# Mutating a minibinder against a hydrogenase maturation protease

The surface covered by this binder was a mostly helical patch on a hydrogenase maturation protease from Gemmatimonadota. It combined valines, isoleucines, a cysteine and a phenylalanine with polar side chains, including glutamine, glutamate and threonine. All structures here were computed, so every effect on binding is a prediction rather than a measurement.

Target sequence: MRVIVAGIGYRNLRDHSVGVMVTDLLESRRWPEGVVVEDLSYGPIAVVQRLEDDPPERRPDRAVFVAAAVRGDRRPGTVTAYRWDAVLPSPELIQGAVCEAVTGVIALDNTLVVAQHFGALPEEVVVVEVEPDNHEAGETLGGVVGEAFEPLCALVTRLALDHSAAGRLPVGPLGGPLPPVNAR

Starting binder, 69 residues: MSMFERAIQFFVDNGDYDLLKETHDKLKVLRAQKKKAPAGDPAKKRNDLRLMKGGLKLLQEAIDKKEAQ

Predicted complex (target, then binder):
């Protein structure tokens, strides 16, 4: 099993740096052969190029993406893990993602949409997202996202190493399964 | 053909007029900002600025073609 753990985010943007901070921490650790941890926060165009440049024997079977993502219907600090169903959005939304990609916007969603559209993603795409609380400039995570950081690293590690852990995740669109309406 | 050029070409082939104009204007601003910023890797900066210039040309040609209709 070949796995890439990919951090997506903007450095020095507090909670929006969480994905990159996870990969910075995890890449200092020892990993089994076939597991790589990388900061892929250089935009969707470069991500596609990076993934296409792998020779066949190094191409991942699973990609684990970790990032902050604003969904708006989750408490800040909420960690949502799921297997992406890889269903591309409308042609208009694909064009919007490509526009963002060529104009320098780095985000979880535009990376996934662009990379899937150009056929660069493996069959199994796992997403681990954190609802951010703080959008300011700065090197440190906000309180609630900061408290989630160690459990987040542990979860990402488990999803990279344990084949059955990823298989137990719910399958869903970007953002994952919606919470039950009655639980609001 | 670089991945950037592939993405611009896809966008040129499929974008409507308003989206082409928006993308062109945003890329122009981005290139101007990158030109002024300090270079960590001057060769990479030079290549990036060259690719952006080519992208702007392709977008402008697509815009001009739609305006001539």

On the binder's first helix, Met3 lay against target Ile45, Val48, Gln49 and Phe118, while Phe4 and Ile8 met target Val102 and Arg6 formed a salt bridge with target Glu52. Binder Phe10, Phe11 and Asn14 covered the area around target Gln95 and Val98. From the second helix, Leu19, Thr23, Lys26 and Leu30 ran along target Gln95, Cys99 and Thr103. Each round made one mutation in the parent, meaning the best design up to that point.

1. Arginine in place of binder Lys26 was predicted to weaken binding, and the starting design remained the parent. Both side chains rested against target Thr103, and both carry a positive charge. Arginine's broader tip may have fitted less well, but the contacts did not explain the difference.

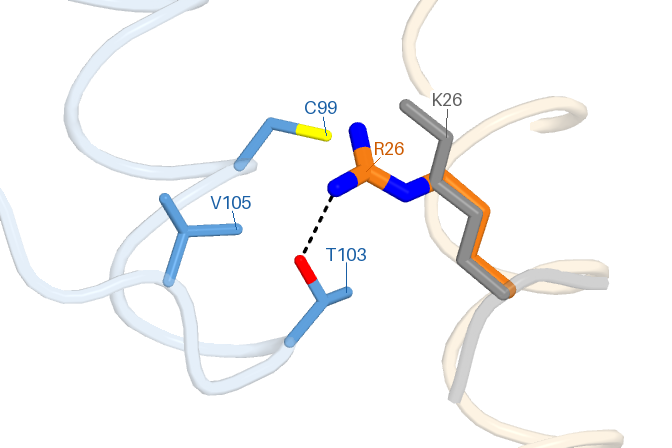
Arginine in place of Lys26, with the old side chain in gray, the new one in orange, and target Cys99, Thr103 and Val105 in blue. The close-ups each come from a single predicted structure, whose polar contacts are dashed; a bond that most other predictions lack is treated as absent in the text.

2. With leucine in place of binder Asn14, predicted affinity was far lower, so asparagine stayed. It had touched target Gln95 and shared a backbone hydrogen bond with it, whereas the mutant could not be placed reliably on the target. Leucine is similar in size but nonpolar, which suggests that a polar side chain mattered here.

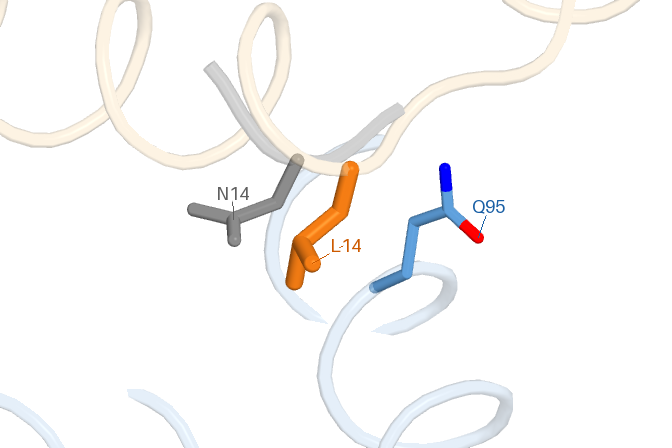
Leucine in place of Asn14, beside target Gln95.

3. Tyrosine in place of binder Leu27 was expected to give a much weaker binder and was dropped. This second-helix leucine had only grazed target Val102 and Thr103, yet the mutant had no dependable binding position. Such light contacts explained little, though the larger ring may have disturbed how the binder's helices sat together.

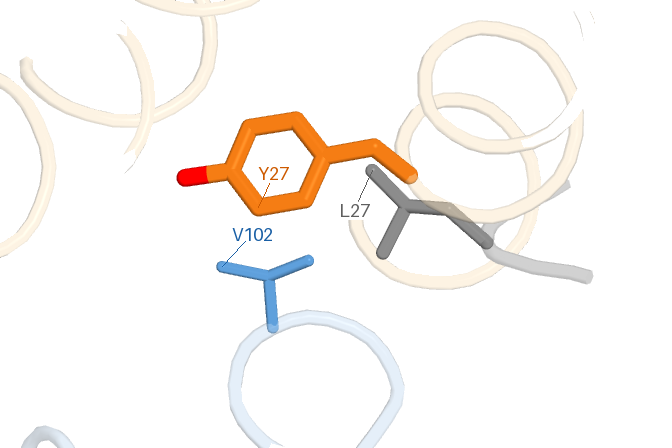
Tyrosine in place of Leu27, near target Val102.

4. Glycine in place of binder Ala7 was predicted to be strongly deleterious, and the parent was retained. Alanine had sat in the first helix, just within reach of target Ile45, Val98, Val102 and Phe118. With glycine, the modelled complex became uncertain. Removing the methyl group may have left a gap over this nonpolar patch, and glycine also tends to loosen helices.

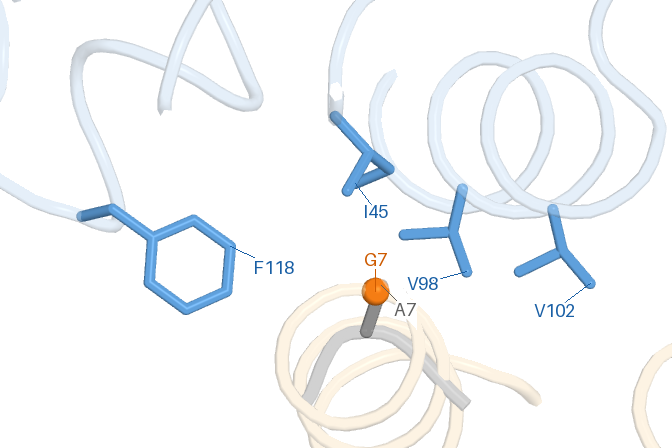
Glycine in place of Ala7, with target Ile45, Val98, Val102 and Phe118.

5. Leucine in place of binder Asp16 lowered predicted affinity sharply and was not kept. The aspartate lay in a loop, making only glancing contact with target Gln95, and the mutant's placement was unreliable. Aspartate often stabilizes turns and helix ends, so the cost may have come from the binder's own shape.

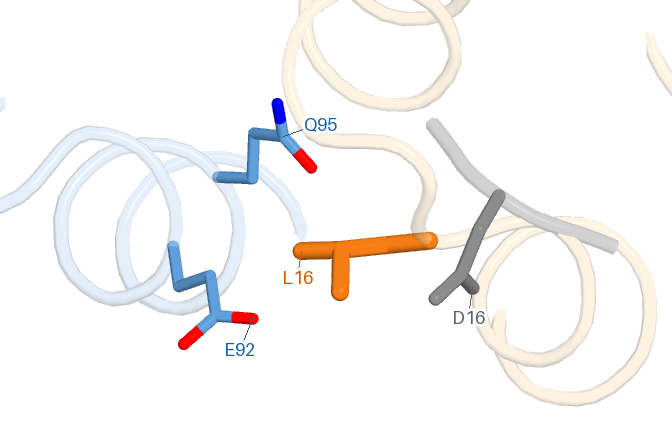
Leucine in place of Asp16, overlaid on the parent's pose, with target Glu92 and Gln95.

6. Tyrosine in place of binder Ala7 was predicted to weaken binding greatly, leaving the parent unchanged. No convincing complex emerged, and the ring probably could not fit where alanine had approached target Ile45, Val98, Val102 and Phe118. Together with the glycine result, this pointed to a tight space suited to a small, helix-friendly side chain.

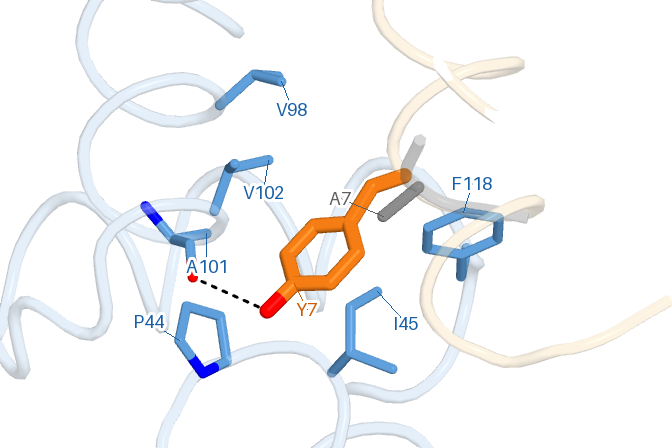
Tyrosine in place of Ala7, with target Pro44, Ile45, Val98, Ala101, Val102 and Phe118.

7. The design with glycine in place of binder Phe10 was expected to be a far weaker binder and was set aside. Phenylalanine had spanned target Ile94, Val98, His117 and Phe118, a largely nonpolar and aromatic cluster well matched to its ring. The mutant lacked a trustworthy pose, plausibly because glycine left that cluster uncovered and made the helix more flexible.

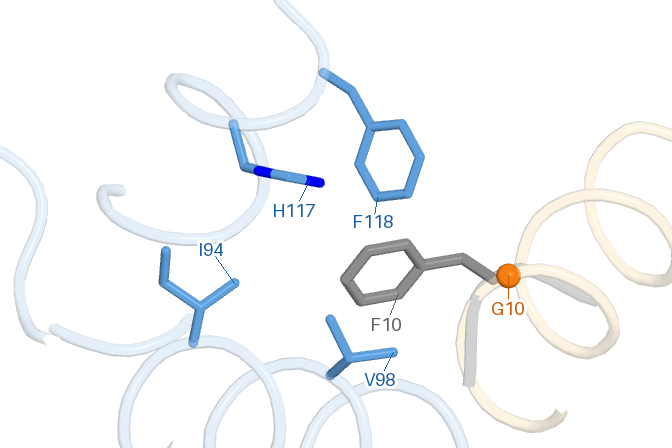
Glycine in place of Phe10, overlaid on the parent's pose, with target Ile94, Val98, His117 and Phe118.

8. Tyrosine in place of binder Leu30 was predicted to strengthen binding greatly, and this variant became the parent. Leucine had reached from the second helix to target Thr103. Tyrosine kept that contact and extended to target Gly104, in a loop. Glycine leaves its backbone accessible, which may have given the flat ring a surface to lie on. Elsewhere, binder Phe10 gained contact with target Gln95 but lost Ile94 and Phe118, and binder Leu19 lost target Cys99.

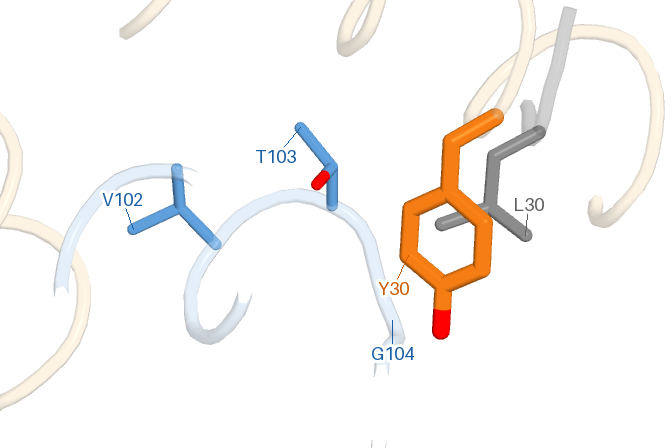
Tyrosine in place of Leu30, with target Val102, Thr103 and Gly104.

9. With tyrosine in place of binder Lys26, predicted affinity fell far below that of the new parent, so lysine was kept. It had leaned on target Thr103, while the mutant could not be positioned with confidence. A rigid ring may have been too bulky for a space occupied by a slender, flexible chain, and the positive charge was lost too.

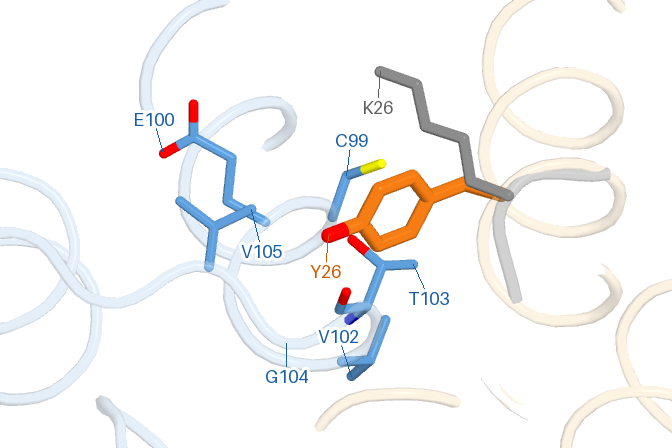
Tyrosine in place of Lys26, overlaid on the parent's pose, with target residues including Cys99, Glu100 and Thr103.

10. Threonine in place of binder Tyr30 was predicted to be deleterious, and tyrosine stayed. The shorter side chain still met target Thr103 but no longer reached Gly104. Leucine had lacked the same contact, supporting the idea that tyrosine's advantage came from reaching the target loop.

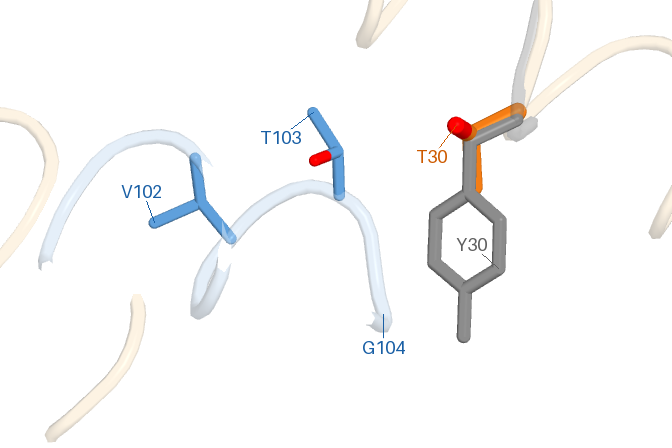
Threonine in place of Tyr30, with target Val102, Thr103 and Gly104.

11. Aspartate in place of binder Thr23 was expected to make a much weaker binder and was discarded. Threonine had pressed against target Cys99 from the second helix, and the mutant gave no reliable arrangement of the two proteins. Burying a negative charge against a fairly nonpolar cysteine was a likely cost, since aspartate would have to shed water with little in return.

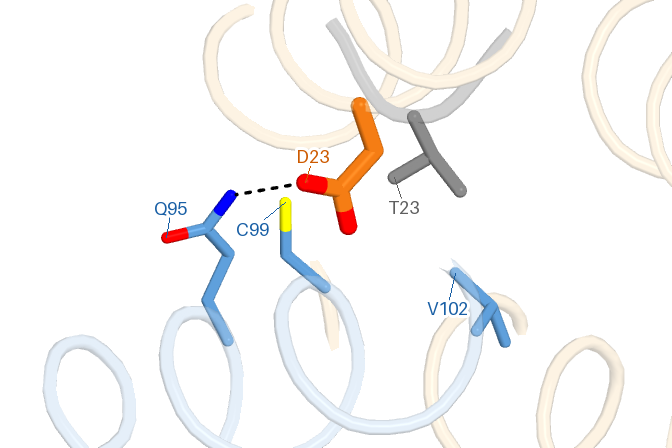
Aspartate in place of Thr23, with target Gln95, Cys99 and Val102.

12. Glutamine in place of binder Lys26 gave lower predicted affinity, and the parent stood. Glutamine preserved the contact with target Thr103, but the binder shifted on the target. It is shorter than lysine and uncharged, and either difference could have mattered. Charge alone was unlikely to explain this position, given the earlier arginine result.

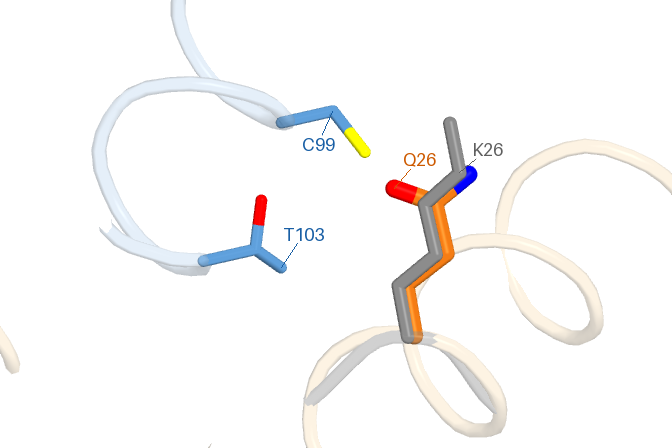
Glutamine in place of Lys26, with target Cys99 and Thr103.

13. Phenylalanine in place of binder Lys26 was predicted to be highly deleterious and was not carried forward. As with tyrosine, the complex was too uncertain to show what became of the contact with target Thr103. Both aromatic residues cost more than arginine or glutamine had, suggesting that this site needed a narrow, flexible side chain.

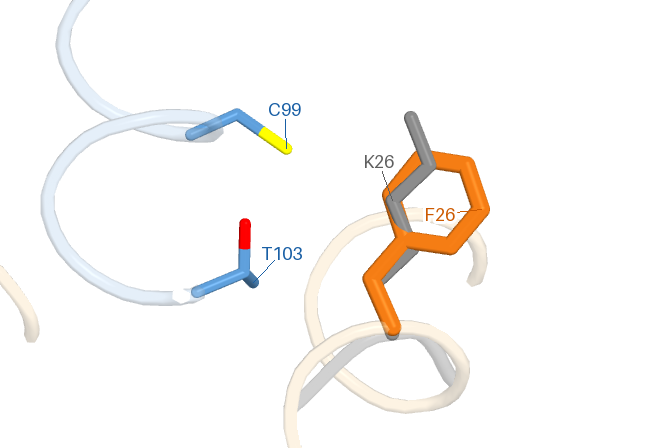
Phenylalanine in place of Lys26, with target Cys99 and Thr103.

14. Valine in place of binder Thr23 raised predicted affinity, and it joined Tyr30 in the parent. Target Cys99 was the partner both before and after. Valine has nearly the shape of threonine, with a methyl group replacing the hydroxyl, so the gain probably reflected a better chemical match. The ranking here followed polarity: nonpolar valine first, polar threonine next and charged aspartate far behind.

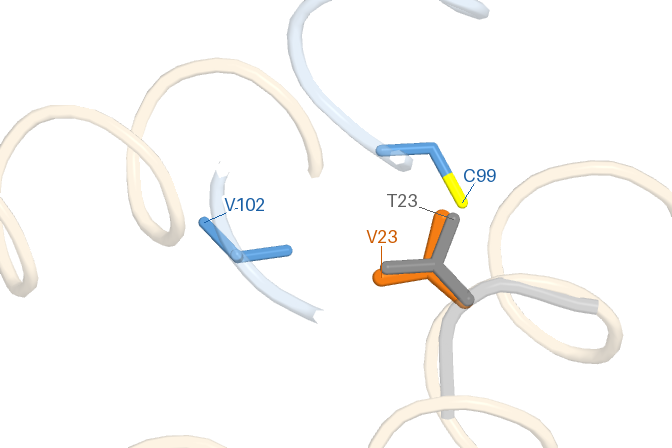
Valine in place of Thr23, with target Cys99 and Val102.

15. With leucine in place of binder Phe11, the design was expected to be a stronger binder and became the parent. Leucine kept the contacts with target Gln95 and Val98 but gave up Cys99. Meanwhile, binder Phe10 regained target Ile94 and Phe118, and binder Asn14 recovered the backbone hydrogen bond to target Gln95 seen in the starting design. The smaller side chain may have let the first helix settle more closely.

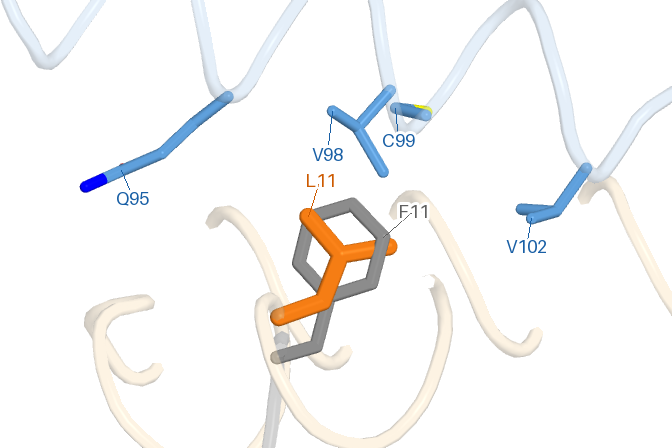
Leucine in place of Phe11, with target Gln95, Val98, Cys99 and Val102.

The best design overall came from round 15 and carried leucine in place of Phe11, valine in place of Thr23 and tyrosine in place of Leu30. Its predicted affinity was far higher than that of the starting design, and its interface was modelled with confidence.

Final binder: MSMFERAIQFLVDNGDYDLLKEVHDKLKVYRAQKKKAPAGDPAKKRNDLRLMKGGLKLLQEAIDKKEAQ

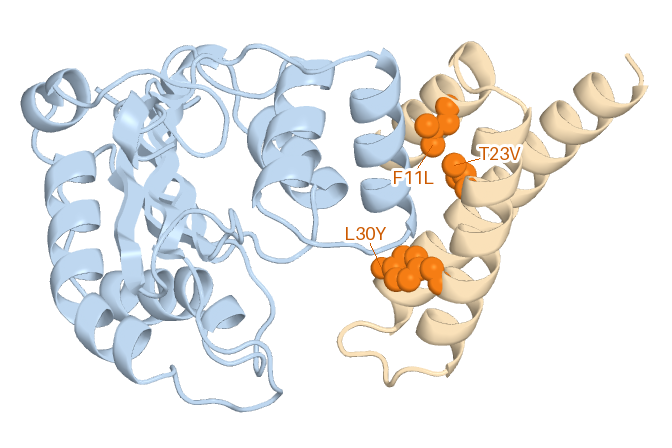
The final complex, with the target in pale blue, the binder in pale orange and the side chains that differ from the start as orange spheres.

On the binder's first helix, the predictions favored a large nonpolar side chain at Phe10, against target Ile94, Val98, His117 and Phe118, with the more compact Leu11 beside it and polar Asn14 at target Gln95. Binder Met3, Phe4 and Ile8 supplied further nonpolar contact and Arg6 paired with target Glu52, although none of these was varied. On the second helix, the preferred residues were small, nonpolar Val23 against target Cys99, flexible Lys26 at target Thr103, and Tyr30, with a ring long enough to reach target Gly104.

The predictions argued against glycine at binder positions 7 and 10, aspartate at 23, a short side chain at 30, and aromatic rings at 7, 26 or 27. Arginine and glutamine at 26 were also disfavored, as was leucine at 14 or 16. Light contact did not make a position free to change: binder Ala7, Asp16 and Leu27 hardly met the target, yet every replacement tried there was predicted to weaken binding greatly.